Client: My target is a helix-turn-helix transcriptional regulator from Eubacteriales.

The target sequence is: MSGDKNCIAENIRAIITKTGVKQKTITERSGFSENDFSNLLNGRKLIRSEYIVPIANALGVTPNDLFAVGDNEKSRQGSGQRV

The starting antibody Fv, numbered sequentially along each chain, is: VH: QVQLVQSGAEVKKPGSSVKVSCKASGGIDERFYYGWVRQAPGQGLEWVGSVKPILGIINYARKFQGRVTITADKSSNIAYMELTSLRFEDTAVYYCARLLIVQGPPPGISDDDYEEVWGQGTTVTVSS VL: QSALTQPPSASGSPGQSVTISCTGTYNDIGIYNYVSWYQQHAGKVPKLMIFEVSKRASGVPDRFSGSKSGNTASLTVSGLQAEDEADYYCSSFSVSLNQLVFGGGTKLTVL

Co-folded model of the target and the binder:
């Protein structure tokens, strides 16, 4: 990753901001409680690899796009794909 | 219902460029992925790339990286694919499609509205 | 060369069942549920039949079903009818390649 321990959380927040999806909708679709999801976003709970697909599906994006939004310099796999 | 209507057939010389348009008659729904798939004569389907317009993220197949540009213009409801430095092997039918490439409908879209839609195809012929 | 391997042809008699395979790597098929199946009649636009491994697209009859086991996805067409004669393509989002990939296609003949 980019060395920022909350880089994925920042991308999730960027997707939420761009799409306007409510956090309650995300938690209902992903199966996380609202407390757990809030803790994932603020860094109190580690985002584990097995959470990537449930979160991506809840947001309506592919797993790879989850890493791309908000900071392409930290994610070389962003909108340009490849490498 | 959404329909994707593509621009007409093109005949191009090697080394030139082509830009294919794809108009979404019911409008571009920015929550979906829009992609391009091509099919050379007698060959199978090949993905070129896609975009999710609300996020502005564009993914290209590695084979086309550096030669293809995909855009979606929300104000006109037209998606574009431009392919440069054309070669004879780029001769193909190019389809635009609103693709189902995530698990489950995006937020705000019902199961009944979660539908894949394809354009009619645009034949691009590269010849001298 | 297709990232997903399909048999080039398959056949069956009216009323019977045919299964078409689609094999990739763990990162192509096994890890997630991104497999789709397309039907394409000669000279026509591809039509999505199955998505997310086993979900039928709107208007697709129940005799089309999809599944996967390990790194191999399968499309089963039961109760074969003449109109099922077409080319069939599998697709999946390959996490390792970061792109949508297609199989090479299977020509289904109804005898």
């Amino acid at each position: 990753m980019s060395g920022d321990k909350n880089c994925i959380a920042e991308n999730i927040r960027a997707i939420i901001t761009k799409t306007g999806v409510k956090q309650k909708t995300i938690t209902e679709r992903s199966g996380f409680s609202e407390n757990d999801f809030s803790n994932l976003l603020n860094g109190r709970k580690l985002i584990r690899s097995e959470y990537i697909v449930p979160i991506a599906n809840a947001l309506g994006v592919t797993p790879n796009d989850l890493f791309a939004v908000g900071d392409n310099e930290k994610s070389r796999q962003g909108s340009g794909q490849r490498v | 219902q959404v329909q994707l209507v593509q621009s007409g057939a093109e005949v191009k010389k090697p080394g030139s460029s082509v830009k294919v348009s794809c108009k979404a008659s019911g409008g571009i729904d920015e929550r979906f992925y829009y992609g391009w798939v091509r099919q050379a004569p007698g060959q199978g389907l090949e993905w070129v790339g896609s975009v999710k317009p609300i996020l502005g993220i564009i993914n290209y197949a590695r084979k086309f990286q550096g030669r293809v540009t995909i855009t979606a213009d929300k104000s006109s409801n037209i998606a574009y694919m431009e392919l440069t430095s054309l070669r004879f092997e780029d001769t193909a039918v190019y389809y635009c499609a609103r693709l189902l490439i995530v698990q489950g409908p995006p937020p705000g879209i019902s199961d009944d509205d979660y539908e894949e839609v394809w354009g009619q195809g645009t034949t691009v012929t590269v010849s001298s | 060369q297709s990232a997903l391997t399909q048999p080039p042809s398959a056949s069956g008699s009216p009323g019977q069942s045919v299964t078409i395979s689609c094999t990739g790597t763990y990162n192509d098929i096994g890890i997630y549920n991104y497999v789709s199946w397309y039907q394409q009649h000669a000279g026509k636009v591809p039509k999505l039949m199955i998505f997310e491994v086993s979900k039928r697209a709107s208007g697709v009859p129940d005799r089309f079903s999809g599944s996967k086991s390990g790194n191999t996805a399968s499309l089963t067409v039961s109760g074969l009818q003449a109109e099922d004669e077409a080319d069939y393509y599998c697709s999946s989002f390959s996490v390792s390649l970061n792109q949508l990939v297609f199989g090479g296609g299977t020509k289904l003949t109804v005898l």

Consultant: Every structure and binding effect here is a computed estimate, and none has been measured.

Client: Does heavy-chain I54→Y + N59→L + P107→F make predicted binding stronger or weaker?

Consultant: Much weaker. In the starting design, heavy-chain I54 rests against target K18 and T19, N59 hydrogen-bonds to target D65, and P107 sits against target V21, R29 and L59. The variant cannot be placed reliably on the target. Leucine cannot make that hydrogen bond and the aromatic rings may be too bulky, but no single replacement can be blamed.

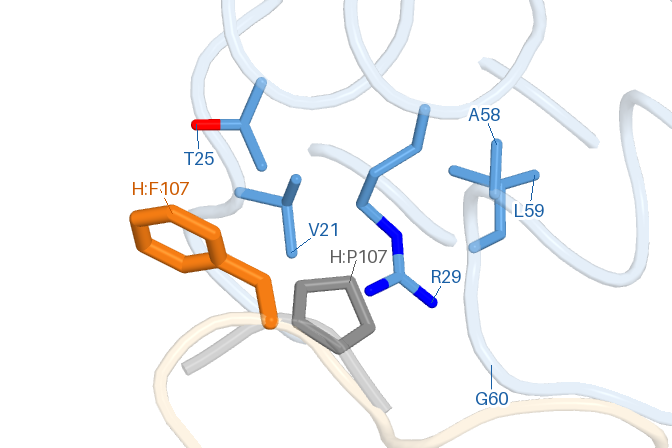
Heavy-chain P107→F overlaid on the earlier pose near target V21, R29 and L59, with the old side chain gray, the new one orange and target residues blue. Here and below, any dashes link polar atoms that lie close in one sampled model; some don't hold up in repeat predictions, and the text doesn't count them.

Client: Would you keep or drop light-chain S94→N?

Consultant: Either way; predicted binding hardly shifts. Neither side chain at this CDR-L3 position holds a contact with the target. Light-chain V95 gains packing on target P63, while heavy-chain P107 loses it on target R29. We stay with the starting design.

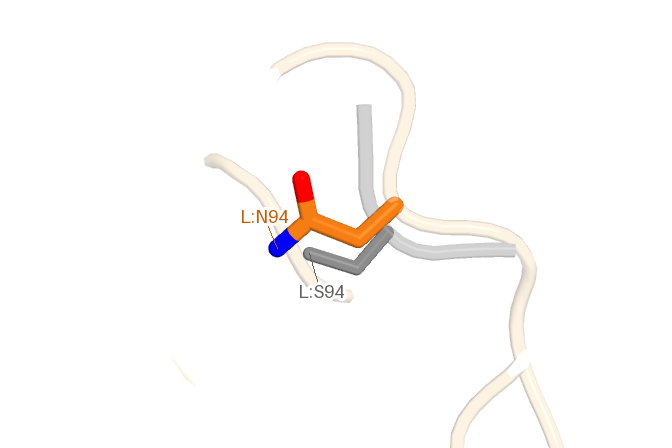
Light-chain S94→N, with no target residue near enough to draw.

Client: Would light-chain Y32→W be preferred over the working design?

Consultant: No; neither is expected to bind better. This CDR-L1 tyrosine lies against target V53. Tryptophan keeps that contact and reaches target P63 as the pose shifts, but the extra hydrophobic surface brings no evident benefit. Tyrosine stays.

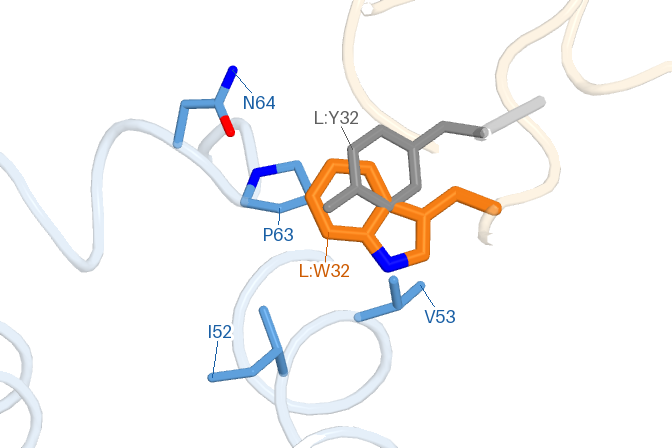
Light-chain Y32→W beside target V53 and P63.

Client: Is binding stronger or weaker with heavy-chain I109→V?

Consultant: Stronger, by prediction. Neither residue at this CDR-H3 position steadily touches the target, but the pose moves and heavy-chain Q103 gains a hydrogen bond to target N57. Removing a methyl group may let the loop settle differently, though that is an inference. This becomes the working design.

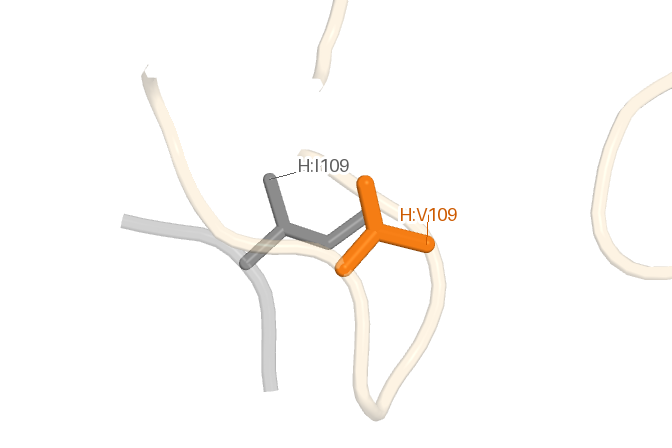
Heavy-chain I109→V, with no target residue within drawing range.

Client: Keep or drop heavy-chain E30→R + G56→T + P105→T?

Consultant: Drop it; modelled binding suffers badly. Heavy-chain position 30, in CDR-H1, has no lasting contact with either charge. In CDR-H2, G56 only grazes target S75, and threonine makes no stable contact. In CDR-H3, position 105 retains its backbone hydrogen bond to target R29. These contacts don't explain so large a loss, although replacing glycine and proline can change the shapes a loop favors.

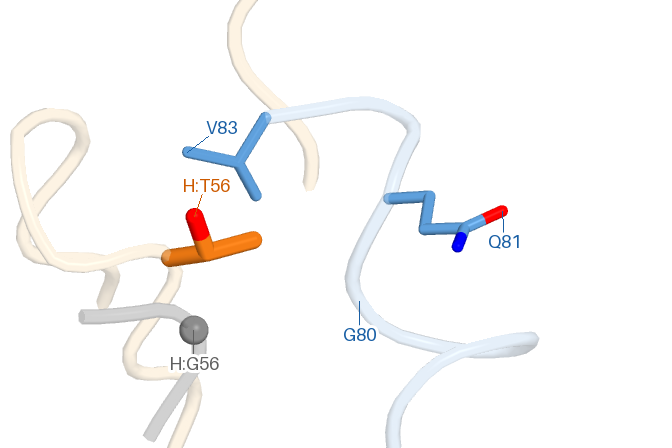
Heavy-chain G56→T near target G80, Q81 and V83.

Client: Would heavy-chain I54→S be preferred for engaging the target?

Consultant: No, the working design is predicted to bind better. This CDR-H2 isoleucine packs against target K18 and T19, which both offer nonpolar carbon surface, whereas small, polar serine only brushes them. As the pose shifts, heavy-chain L55 picks up target T19 and heavy-chain I101 meets target T62, but the hydrogen bond from heavy-chain Q103 to target N57 disappears.

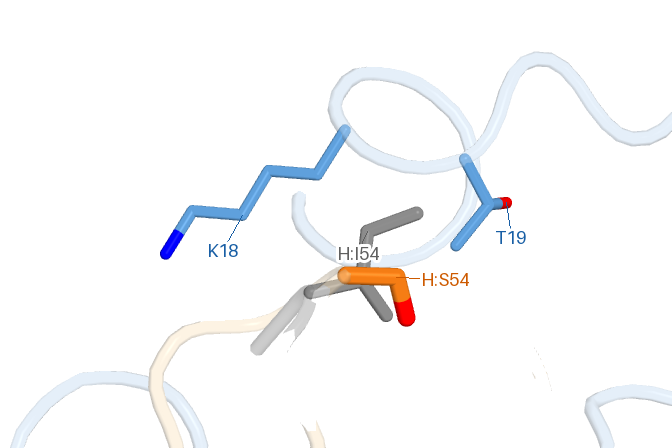
Heavy-chain I54→S beside target K18 and T19.

Client: And heavy-chain P105→T alone: stronger or weaker?

Consultant: Weaker in the prediction, so proline stays. The backbone hydrogen bond to target R29 survives and heavy-chain I101 gains contact with target T62, but heavy-chain Q103 loses its bond to target N57. Proline's ring restricts the backbone, so it may help hold CDR-H3 in shape. The loss is smaller than in the combined step, suggesting that E30→R, G56→T or both added to it.

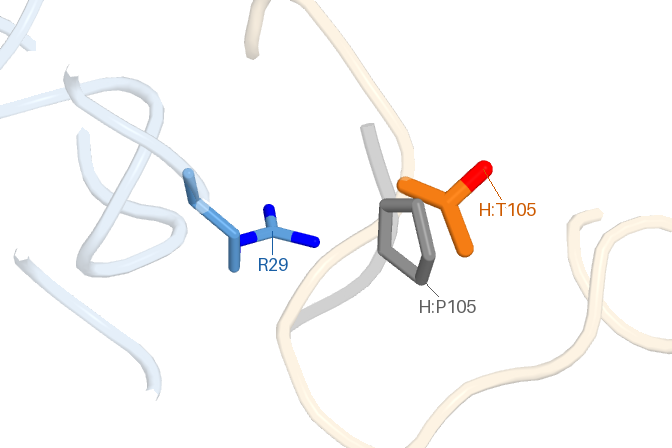
Heavy-chain P105→T beside target R29.

Client: Would you keep heavy-chain I54→V?

Consultant: Drop it; computed binding suffers. Valine still packs on target T19 but no longer on target K18. Taken with serine, this suggests that being nonpolar is not enough, and that isoleucine's reach matters too.

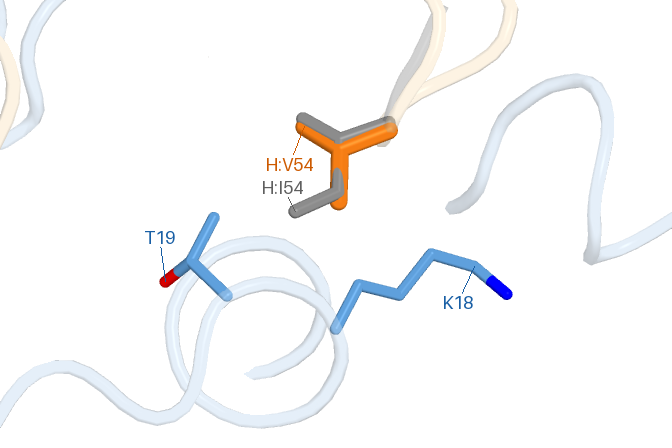
Heavy-chain I54→V next to target K18 and T19.

Client: Is light-chain Y32→I preferable to the working design?

Consultant: No; the two are predicted to bind about equally, so tyrosine remains. The pose shifts and isoleucine only skims target V53, where tyrosine packed. With a larger ring and a smaller aliphatic side chain both making little difference, this contact seems to contribute little.

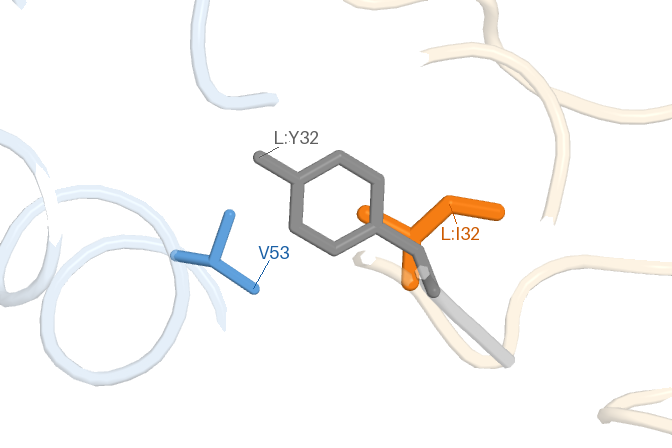
Light-chain Y32→I beside target V53.

Client: Stronger or weaker with heavy-chain P107→Y?

Consultant: Predicted binding is weaker, and we keep proline. It nestles against target V21 and L59, while tyrosine leaves L59 and lies along target G20, V21, K22 and T25. Light-chain Y34 gains a hydrogen bond to target N57, but heavy-chain K52 loses its packing on target V61, and heavy-chain N59 its bond to target D65. The larger ring seems to gain surface at the expense of contacts elsewhere.

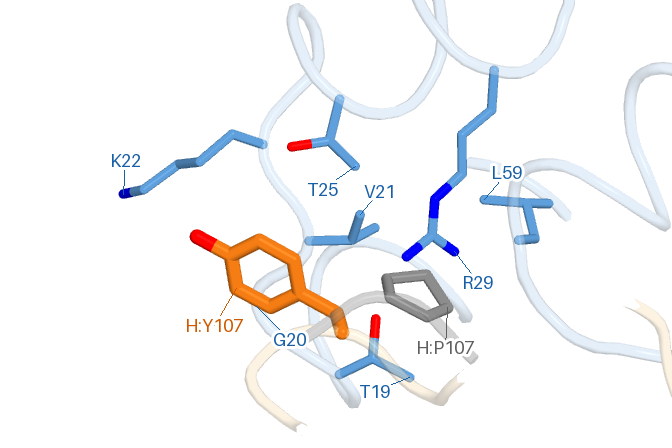
Heavy-chain P107→Y among target G20, V21, K22, T25 and L59.

Client: Would you keep or drop heavy-chain K52→M + light-chain Y32→V + light-chain Y34→T?

Consultant: Keep it; predicted binding improves, making this the working design. Each replaced position actually does less at the interface. Heavy-chain K52, in CDR-H2, hydrogen-bonded to the backbone of target G60 and packed on target V61, and methionine only grazes both. Light-chain V32 just brushes target V53 and P63, and light-chain T34 gives up tyrosine's packing on P63.

However, the pose shifts, bringing heavy-chain I101 onto target T62, light-chain I31 onto target V53 and light-chain F93 onto target P63. Trimming the tyrosines may let these neighbors approach, and methionine removes a charge beside a nonpolar residue. The credit belongs to the replacements as a group.

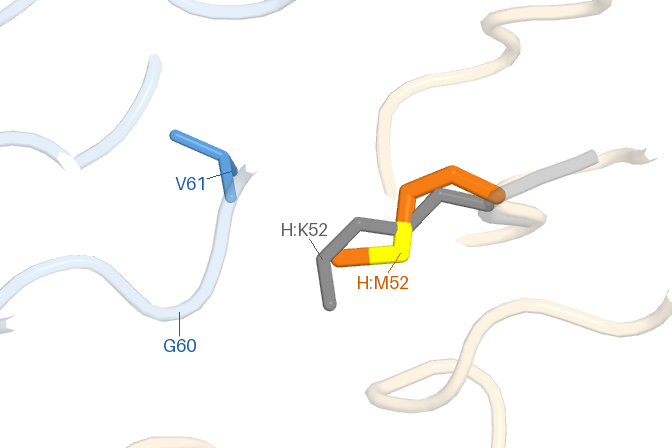
Heavy-chain K52→M beside target G60 and V61.

Client: Would heavy-chain Y33→R + I57→L + V102→F be preferred?

Consultant: No, the working design is expected to bind far better. Heavy-chain Y33, in CDR-H1, packs on target V61, T62 and D65 and hydrogen-bonds to D65 and the T62 backbone. Arginine trades all that for a salt bridge with D65. Heavy-chain L57 keeps target D65 but loses isoleucine's contacts with target A68 and V69. Heavy-chain F102 leaves target G60 and spreads onto target A56, N57 and P63.

In the shifted pose, heavy-chain N59 loses its bond to target D65, and light-chain F93 and V95 let go of target N64. The combination seems to unsettle the center of the interface.

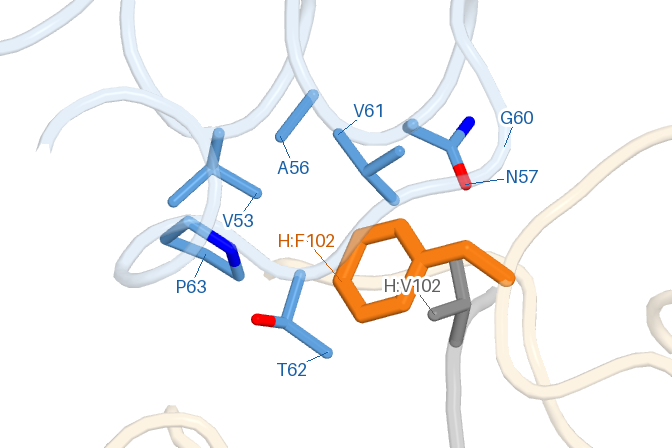
Heavy-chain V102→F among target A56, N57, G60, V61, T62 and P63.

Client: Does heavy-chain Y33→W + I101→L + Q103→N bind more strongly or more weakly?

Consultant: More weakly, as modelled, so it is set aside. Tryptophan lacks tyrosine's hydroxyl, and it exchanges that residue's contacts for a hydrogen bond to the backbone of target G60. In CDR-H3, leucine only skims target T62, where isoleucine packed, and the shorter asparagine bonds to the backbone of target N57. The pose moves, and despite some new contacts, heavy-chain P107 leaves target L59 and light-chain F93 and V95 leave target N64. I can't apportion the loss among the replacements.

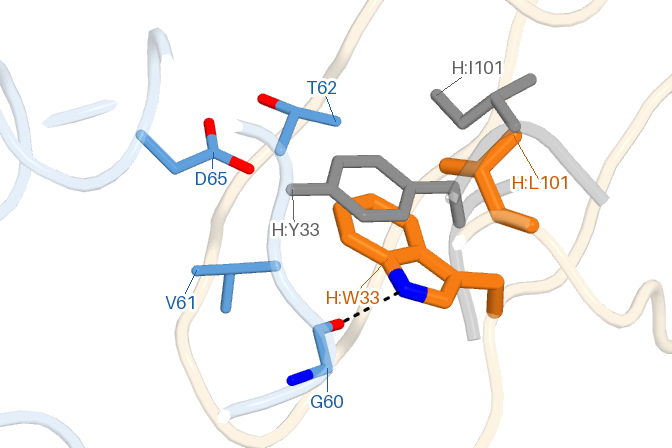
Heavy-chain Y33→W + I101→L near target G60, V61, T62 and D65.

Client: Keep or drop heavy-chain P107→Y on the present working design?

Consultant: Drop it; predicted binding falls sharply. Tyrosine again abandons target L59, lying on target G20, V21 and K22. This time the pose shifts and heavy-chain Y33 loses its packing on target V61 and T62, along with its bond to the T62 backbone. A few gains elsewhere don't compensate. On both backgrounds, a bulky residue here appears to disturb distant contacts.

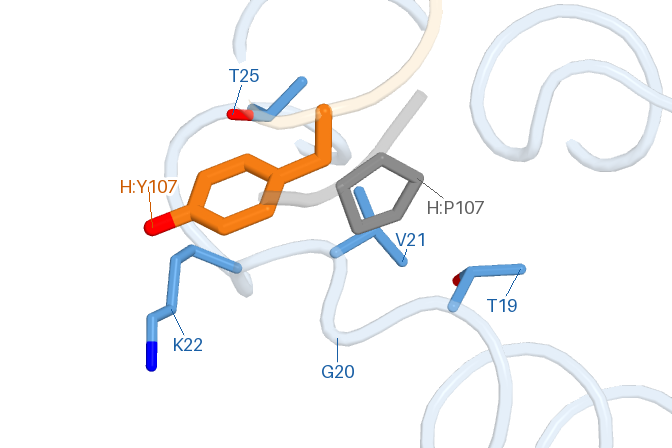
Heavy-chain P107→Y near target G20, V21 and K22, with the old binder overlaid on the new pose.

Client: Would heavy-chain Y33→R + G56→A + I101→V be preferred?

Consultant: No, the prediction strongly favors the working design. Arginine again offers only a salt bridge to target D65. Heavy-chain position 56 has no lasting contact as glycine or alanine, and the shorter valine at 101 loses target T62. With the pose shifted, heavy-chain N59 releases target D65 and heavy-chain P107 releases target L59. Every variant lacking heavy-chain Y33 fares worse, which suggests it matters, though it is never replaced alone.

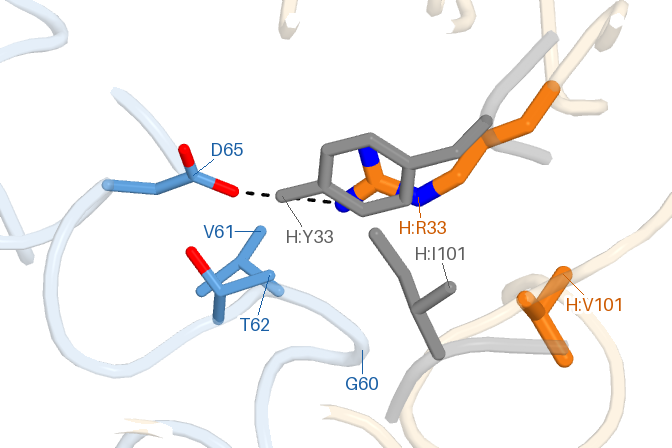
Heavy-chain Y33→R + I101→V near target G60, V61, T62 and D65.

Client: Which design comes out best overall?

Consultant: The one with heavy-chain K52→M + I109→V and light-chain Y32→V + Y34→T. It is predicted to bind far better than the starting design, with moderate confidence in the modelled interface.

Its sequence is: VH: QVQLVQSGAEVKKPGSSVKVSCKASGGIDERFYYGWVRQAPGQGLEWVGSVMPILGIINYARKFQGRVTITADKSSNIAYMELTSLRFEDTAVYYCARLLIVQGPPPGVSDDDYEEVWGQGTTVTVSS VL: QSALTQPPSASGSPGQSVTISCTGTYNDIGIVNTVSWYQQHAGKVPKLMIFEVSKRASGVPDRFSGSKSGNTASLTVSGLQAEDEADYYCSSFSVSLNQLVFGGGTKLTVL

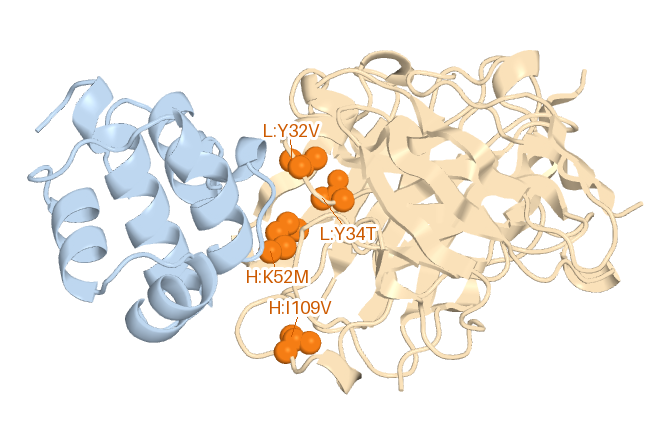
The final complex, with the target pale blue, the binder pale orange and side chains that differ from the start as orange spheres.

Client: So what does this target want from a binder?

Consultant: The predictions favor close coverage of the target from G60 to D65. Heavy-chain Y33 supplies both a ring and hydrogen bonds there, the amide of heavy-chain N59 bonds to target D65, and branched, nonpolar heavy-chain I101 and V102 cover target T62. Light-chain F93, V95 and N98 together take in target P63 and N64.

Around that center, they favor aliphatic side chains: heavy-chain I54 and L55 against target I15, K18 and T19, heavy-chain I57 against target A68 and V69, and light-chain I31 against target V53. In CDR-H3, they favor glutamine at 103 bonding to target N57, valine at 109, and prolines at 105 and 107, the latter against target V21 and L59. Methionine at heavy-chain 52 and smaller residues at light-chain 32 and 34 are favored as a set.

They argue against shrinking heavy-chain I54, putting threonine at heavy-chain 105 or an aromatic ring at 107, and, less certainly, trading heavy-chain Y33 for arginine or tryptophan. Extra contact at one position is not enough; the favored replacements leave the rest of the binder better seated.